User: The surface to be covered is a patch of helices and a neighbouring loop on chorismate mutase from Methanomicrobia, and the binder is a nanobody.

Target sequence: MDLSAVREEIRKIDLKIAELIKARTDLAIHVYKAKKEQNFAIVDNKQVEDVLRRAEEFAIANGLNSDAMKRIFEILIEMNTDEQERFLREGIE

Starting nanobody: QVQLQESGGGLVQAGGSLRLSCAVSGIDFSRSEMYWYRQAPGKQRELVAIISRKRLIYYADSAKGRFTISRDNTKNTVYLQMDNLKPEDTAVYYCNANRLGRGYWGQGTQVTVSS

Co-folded model of the target and the binder:
């Protein structure tokens, strides 16, 4: 595979990553509605710690930089939180 | 170790005011969502107000127009200004900080509003 073909494959992978980030972020509405149903009584989300732990474990098991992987998933979590805050501010039902 | 310390509670006559403070250490306060909750005797804990890391604010219906949440990131402190207090505002008020989905609670401060 020459350099041009490799760059094309990277571009395809980048699009898939972007699409998955969008899909993941779009789930924020469901998290928001669940919290709203409980009148925001629950603020602790143990599942987020599992997300970061799994990301680090995957990186270690696959020879990737685990600190970098953790930082990527922290950003994804923040993107999700930002969407939930927007829904709260806008009064989404 | 994450620590949240509420202060500013006390006894006040109806119509009066109190300012609650919550000092936070052991987490990145500027990137944390801050909450005030309250719990009256025999009742479930209820949300009072939220201030996000971007300073977006939400108030429960019981707090709107009377309570003001604010934060000072240089002092790692969140505030709740409570005006025109009513006997039904009597409760233990709890501070909560949330960072990356993990929540931390303070011990609470008692607010008692006499008629």
């Amino acid at each position: 595979m020459d350099l041009s073909a490799v760059r094309e494959e990277i571009r395809k992978i980048d699009l898939k990553i972007a699409e998955l980030i969008k899909a993941r972020t779009d789930l924020a509405i469901h998290v928001y509605k669940a919290k709203k149903e409980q009148n925001f009584a629950i603020v602790d989300n143990k599942q987020v710690e599992d997300v970061l732990r799994r990301a680090e474990e995957f990186a270690i098991a696959n020879g990737l930089n685990s600190d970098a992987m953790k930082r990527i998933f922290e950003i994804l979590i923040e993107m999700n939180t930002d969407e939930q805050e927007r829904f709260l501010r806008e009064g989404i039902e | 170790q994450v620590q949240l310390q509420e202060s500013g509670g006390g006894l006040v006559q109806a119509g009066g005011s109190l300012r609650l403070s919550c000092a936070v250490s052991g987490i990145d306060f500027s990137r944390s969502e801050m909450y005030w909750y309250r719990q009256a005797p025999g009742k479930q804990r209820e949300l009072v107000a939220i201030i996000s890391r971007k300073r977006l604010i939400y108030y429960a219906d019981s707090a709107k127009g009377r309570f003001t949440i604010s934060r000072d990131n240089t002092k790692n402190t969140v505030y709740l200004q409570m005006d025109n207090l009513k006997p039904e505002d009597t409760a233990v008020y709890y501070c909560n900080a949330n960072r990356l989905g993990r929540g931390y609670w303070g011990q609470g401060t008692q607010v008692t509003v006499s008629s």

What is that surface like?

Advisor: It is largely acidic. The target's helices present Glu49, Glu74, Glu78, Asp82 and Glu85, alongside basic Arg86 and Arg89 and hydrophobic Val48, Leu52, Ile77 and Leu88. Its loop adds Asn39, Ala41, Ile42 and Val43. Numbering is sequential along each chain, with no antibody scheme. All structures and binding effects here come from evaluating computer-built interfaces, and none is measured.

User: Each trial alters the parent sequence, meaning the best design so far. What does E33H do in CDR1?

Advisor: Predicted affinity is lower, so the swap is dropped. Removing an acid might seem to suit this surface, but the model cannot place the nanobody reliably with either Glu33 or His33, so no contact explains the result.

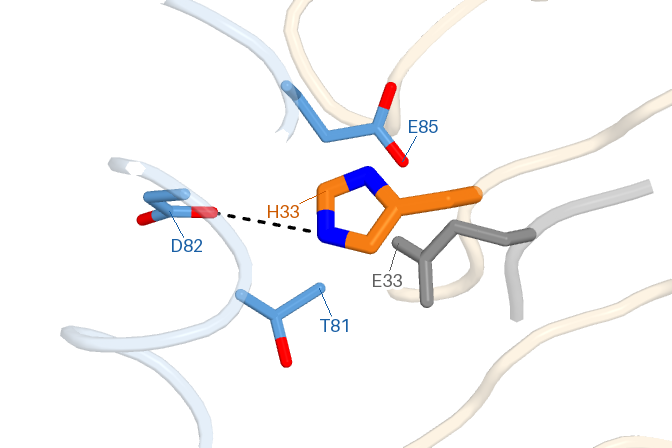
E33H near target Thr81, Asp82 and Glu85, with the old side chain gray, the new one orange and target residues blue. Throughout, dashed lines are the polar contacts of just the one model drawn; the description keeps to bonds found in a majority of the models.

User: What about I50L, in CDR2?

Advisor: This is predicted to stabilize the complex, and it is kept. The nanobody now has a defined position, with its Leu50 against target Glu85. Leucine branches farther from the backbone than isoleucine, which may fit the glutamate's carbon stem better.

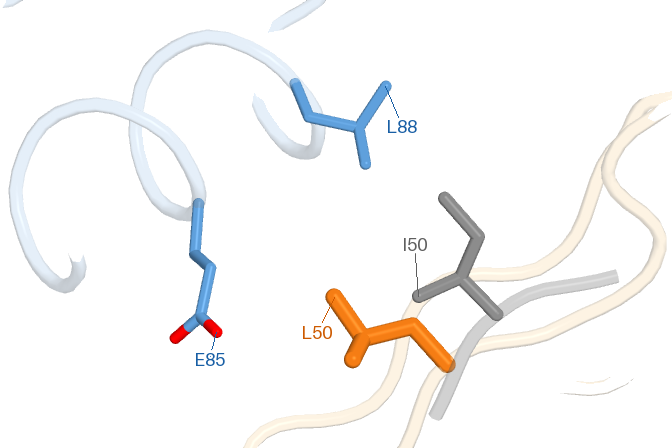
I50L with target Glu85 and Leu88.

User: And R55G/R102W, in CDR2 and CDR3?

Advisor: The pair is much less likely to bind, by the model, and is discarded. In the parent sequence, Arg55 has no lasting contact and Arg102 only grazes target Asn45 and Glu49. Afterwards, the docking becomes uncertain. Losing positive charge near an acidic surface could matter, as could a more flexible CDR2, but the swaps cannot be separated.

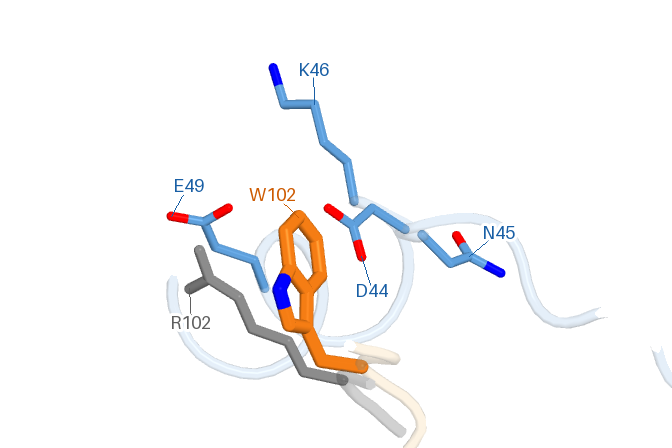
R102W with target Asp44, Asn45, Lys46 and Glu49.

User: How does E33H/S52N fare?

Advisor: It is expected to be a stronger binder, and both swaps are kept. The nanobody's Glu33 sits against target Glu85, acid beside acid. His33 removes that repulsion, hydrogen-bonds to Glu85 and rests against it and target Thr81. In CDR2, Asn52 also hydrogen-bonds to Glu85, which Ser52 only brushes. Since E33H alone lowers predicted affinity in the starting sequence, its value may depend on Leu50 or Asn52.

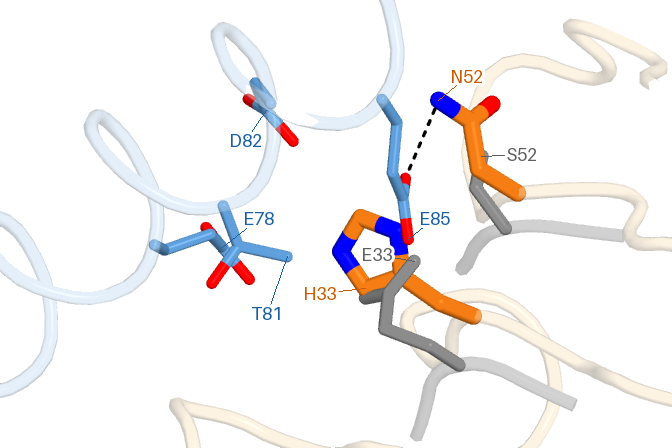
E33H/S52N with target Glu78, Thr81, Asp82 and Glu85.

User: What happens with M34F/K54L?

Advisor: Predicted affinity is higher, and this becomes the parent sequence. The swapped residues explain little: CDR1 position 34 has no stable target contact either way, and Leu54 skims target Asp82 just as Lys54 does. Elsewhere, the nanobody's Tyr35 gains packing on target Ile42, and its Tyr37 meets Ala41 and hydrogen-bonds to the Ile42 backbone, while His33 leaves Thr81. A shift in seating is plausible.

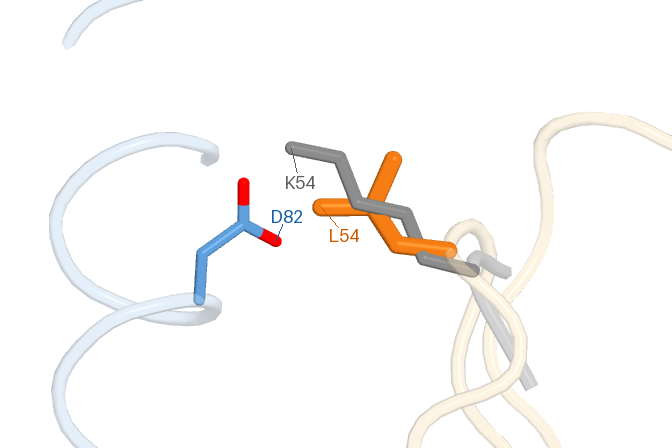
K54L with target Asp82.

User: Does N52D/R53K change anything?

Advisor: It is predicted to destabilize the complex greatly, and is rejected. The nanobody's Asp52 forms a salt bridge with target Arg89, but replaces the hydrogen bond to Glu85 with a like-charge encounter. Arg53 lies against target Glu78 and pairs with both Glu78 and Asp82, whereas Lys53 keeps only the Glu78 salt bridge. Binder Leu56 also leaves target Arg86. Either swap could be costly.

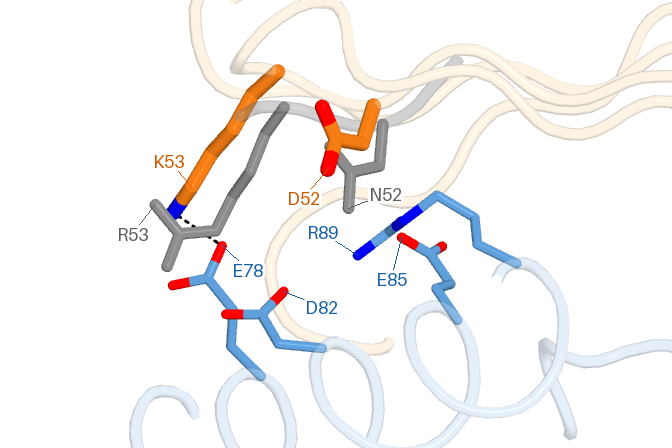
N52D/R53K with target Glu78, Asp82, Glu85 and Arg89.

User: And R53S alone?

Advisor: The model expects a weaker binder, so Arg53 stays. Serine is short and neutral, and the packing and salt bridges at target Glu78 and Asp82 disappear. Binder Leu56 gains contact with target Glu85, apparently too little to compensate. This isolated swap suggests that the arginine's reach and charge matter.

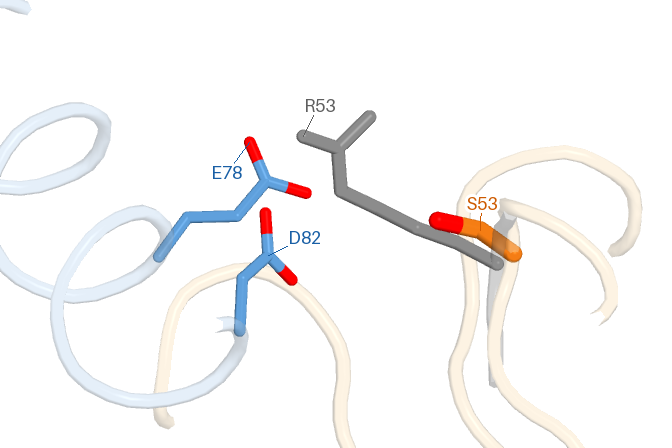
R53S with target Glu78 and Asp82.

User: What does G101R do in CDR3?

Advisor: Predicted affinity is far lower, and the parent sequence stands. The nanobody's Gly101 lightly touches target Val43, Asn45, Val48 and Ile77. Arg101 packs against Ile77 but brings its charge near target Arg24. Binder His33 and Leu54 gain packing, yet Tyr37 and Gln44 lose their holds on the target's loop. A long side chain here may push the nanobody out of position.

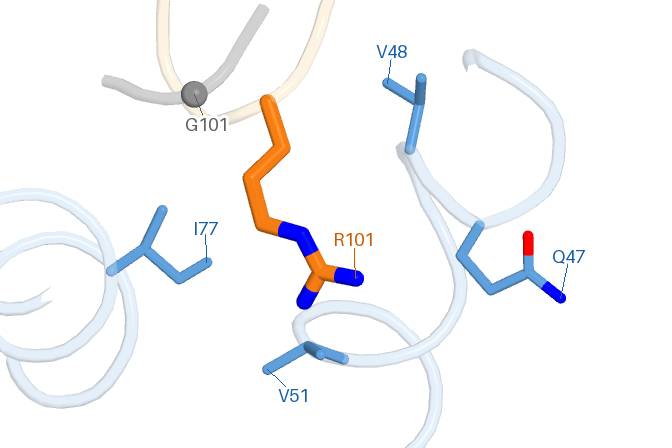
G101R with target Gln47, Val48, Val51 and Ile77.

User: How about R53G/I57S?

Advisor: By the model, it is less likely to bind, so neither swap is kept. The nanobody's Gly53 gives up the contacts with target Glu78 and Asp82, and Ser57 lacks Ile57's backbone hydrogen bond to target Arg89. Binder His33 gains a hydrogen bond to Glu78, but Gln44, Asn52 and Leu56 lose contacts. Removing Arg53 could be enough to explain this, leaving the cost of I57S unclear.

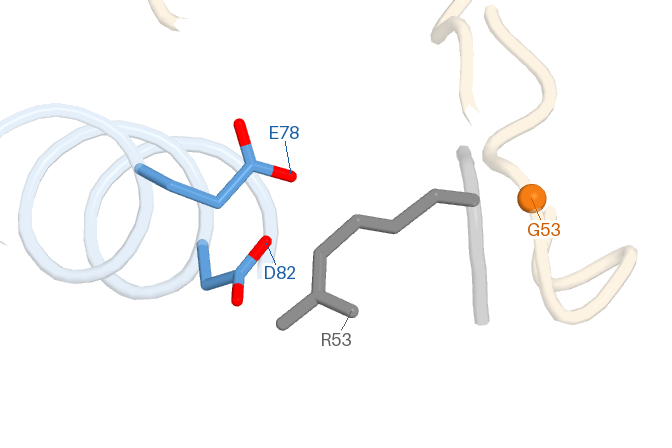
R53G with target Glu78 and Asp82.

User: What comes of N98A/R102W, both in CDR3?

Advisor: The pair is predicted to stabilize the complex and is carried forward. The nanobody's Arg102, which in this parent sequence forms salt bridges with target Glu49 and Glu74, gives way to a broad ring. Trp102 covers target Asn45, Val48, Glu49 and Leu52 and hydrogen-bonds to Glu74, plausibly suiting a patch that is both greasy and polar. Ala98 touches target Val43 more lightly than Asn98. Binder Leu100 gains a backbone hydrogen bond to target Glu78, and Asn52 packs against Glu85. Neither swap is isolated, and the opposite outcome of R55G/R102W suggests that context matters.

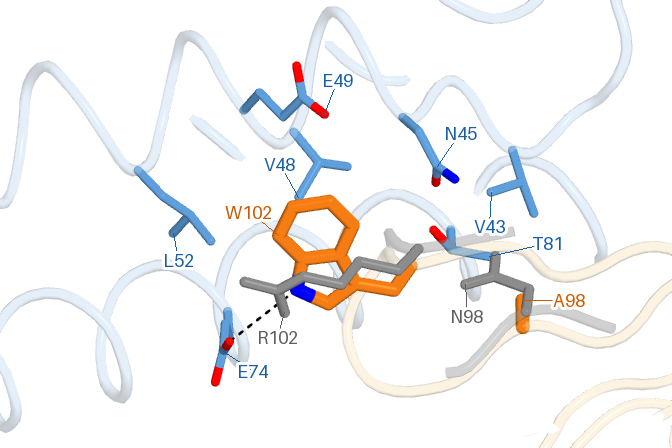
N98A/R102W with target Val43, Asn45, Val48, Glu49, Leu52, Glu74 and Thr81.

User: And L50I/N52Q?

Advisor: A much weaker binder is expected, and the pair is dropped. Both nanobody positions still lie against target Glu85, and Gln52 hydrogen-bonds to Arg89 as well as Glu85. However, binder His33 loses its packing on Glu85, Leu56 leaves Arg86, and Ile57 loses its bond to Arg89. The altered branching and longer amide may displace their neighbours.

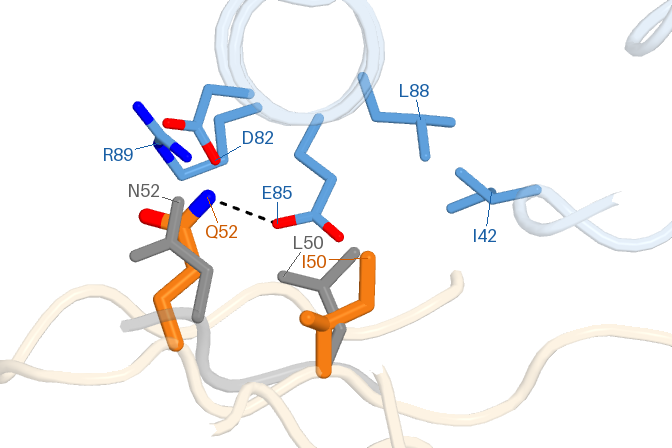
L50I/N52Q with target Ile42, Asp82, Glu85, Leu88 and Arg89.

User: What is the result for Y35F/G101L?

Advisor: The design is far less likely to bind, by the model, and is set aside. No reliable docking remains. The nanobody's Tyr35 lies against target Ile42 and Val43 and hydrogen-bonds to Glu85 through a hydroxyl that phenylalanine lacks. Leu101 adds bulk where glycine sits close to the target. Crowding would fit the G101R result too, though either swap may be responsible.

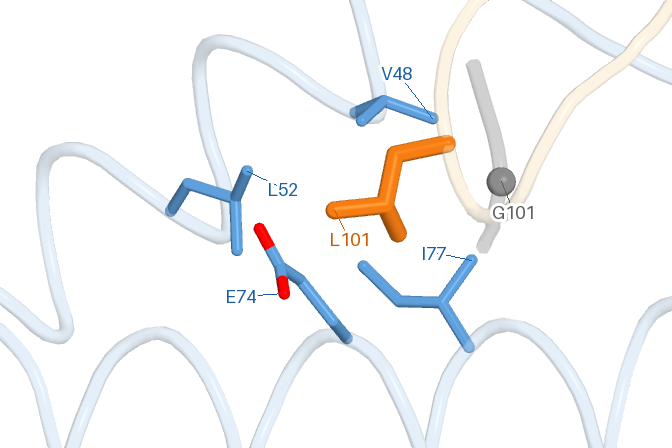
G101L with target Val48, Leu52, Glu74 and Ile77.

User: How does L50I/W102L compare?

Advisor: Predicted affinity is lower, so the parent sequence is unchanged. The nanobody's Leu102 reaches only target Val48, lacking tryptophan's breadth and its hydrogen bond to Glu74. Ile50 still meets target Glu85, but binder Asn52 loses packing there, and Leu56 and Ile57 lose their contacts with Arg86 and Arg89, respectively. Those CDR2 losses also accompany L50I/N52Q, hinting that Ile50 contributes.

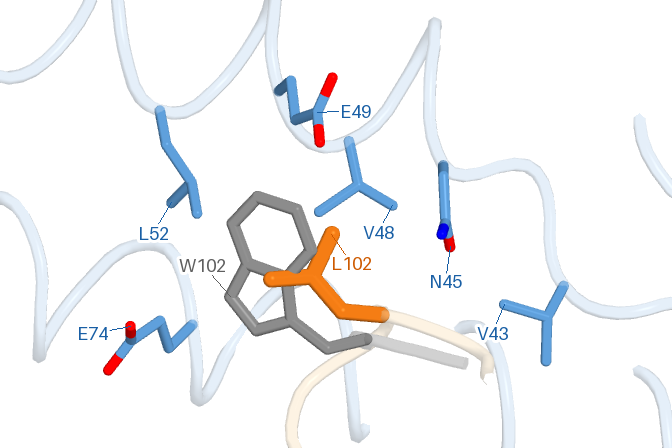
W102L with target Val43, Asn45, Val48, Glu49, Leu52 and Glu74.

User: What about A98G?

Advisor: It is predicted to destabilize the complex severely, so Ala98 stays. The nanobody loses a faint contact with target Val43, and its Asn52 stops packing against Glu85. That seems too little for so large an effect. Glycine may loosen CDR3 in a way that alanine and asparagine do not.

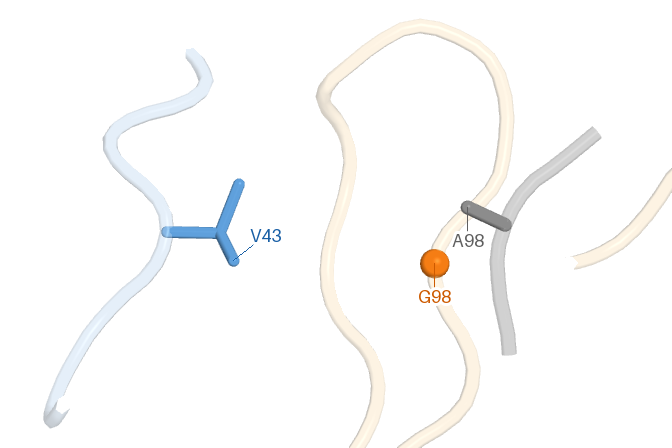
A98G with target Val43.

User: And L54K/Y58W in CDR2?

Advisor: Predicted affinity is essentially unchanged, and the parent sequence is retained. The nanobody's Lys54 loses Leu54's slight touch on target Asp82. Tyr58 lies against target Leu88 and Arg89, while Trp58 keeps Leu88 and trades Arg89 for a hydrogen bond to the Leu88 backbone. Binder Leu56 leaves target Arg86. Both positions may be tolerant, or the effects may cancel.

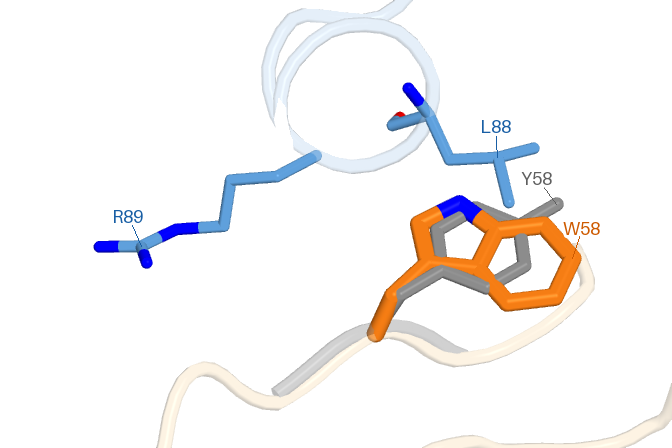
Y58W with target Leu88 and Arg89.

User: What does Y35T/G103S do?

Advisor: The expected result is a far weaker binder, and it is not kept. The nanobody's Thr35 loses the tyrosine's contacts with target Ile42, Val43 and Glu85, probably because it is too short. In CDR3, Ser103 preserves glycine's backbone hydrogen bond to target Asn45. Binder Tyr37, Leu100 and Trp102 also lose hydrogen bonds. Y35T is the likelier cause, though it is not tested alone.

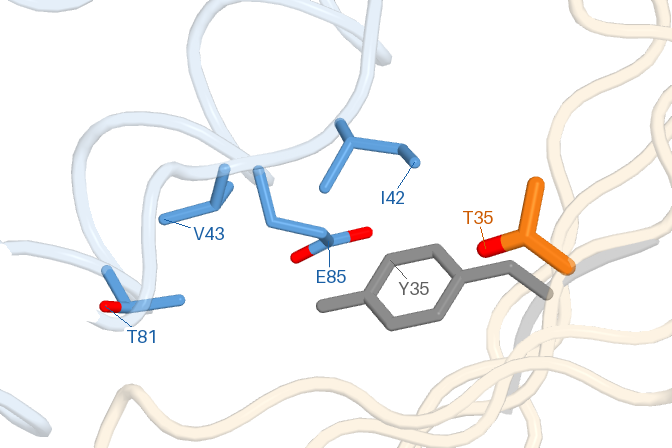
Y35T with target Ile42, Val43, Thr81 and Glu85.

User: And R53T?

Advisor: The model makes this less likely to bind, and Arg53 remains. Like serine and glycine, threonine makes no lasting contact with target Glu78 or Asp82. Binder Leu56 gains packing on target Glu85 while Asn52 loses it. The missing salt bridges are again the simplest explanation.

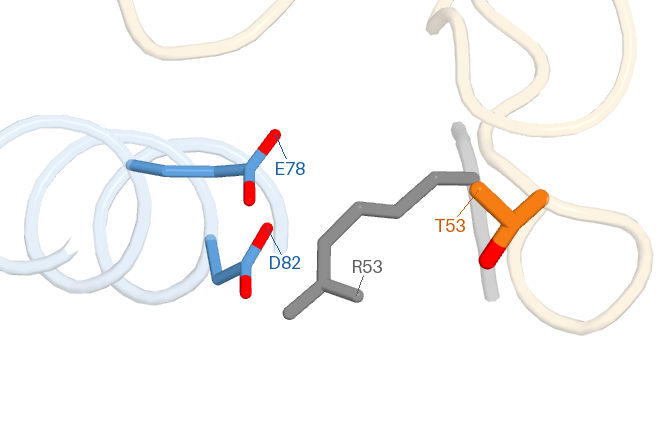
R53T with target Glu78 and Asp82.

User: Which design is best overall?

Advisor: The one carrying E33H/M34F/I50L/S52N/K54L/N98A/R102W. Its predicted affinity is far higher than that of the start, and its interface is modelled with confidence.

Final nanobody: QVQLQESGGGLVQAGGSLRLSCAVSGIDFSRSHFYWYRQAPGKQRELVALINRLRLIYYADSAKGRFTISRDNTKNTVYLQMDNLKPEDTAVYYCNAARLGWGYWGQGTQVTVSS

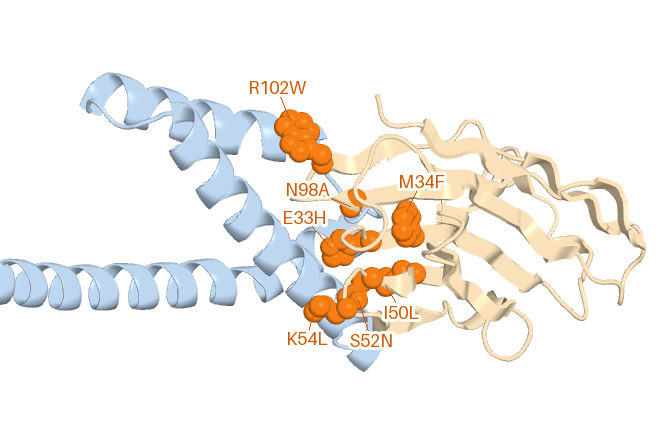
The whole final complex, with the target pale blue, the binder pale orange and side chains that differ from the start as orange spheres.

User: So what does this target want from a binder?

Advisor: Around target Glu85, the predictions favor neutral hydrogen-bond donors, namely binder His33, Tyr35 and Asn52, with Leu50 packed alongside. They favor Arg53 for its reach to target Glu78 and Asp82, and a broad aromatic, Trp102, over target Val48 and Leu52, bonded to Glu74.

The target's loop is held by binder Tyr35 and by framework Tyr37, Gln44 and Arg45. Binder Leu56, Ile57 and an aromatic at 58 cover target Arg86, Leu88 and Arg89. In CDR3, the predictions favor Ala98 and Gly101, with Leu100 and Gly103 making backbone hydrogen bonds.

They disfavor short neutral residues at binder position 53, glycine at 98 and arginine at 101. With less certainty, because the evidence comes from paired swaps, they also argue against acids facing target Glu85, isoleucine at binder position 50, glutamine at 52, leucine at 101 or 102, and replacing Tyr35.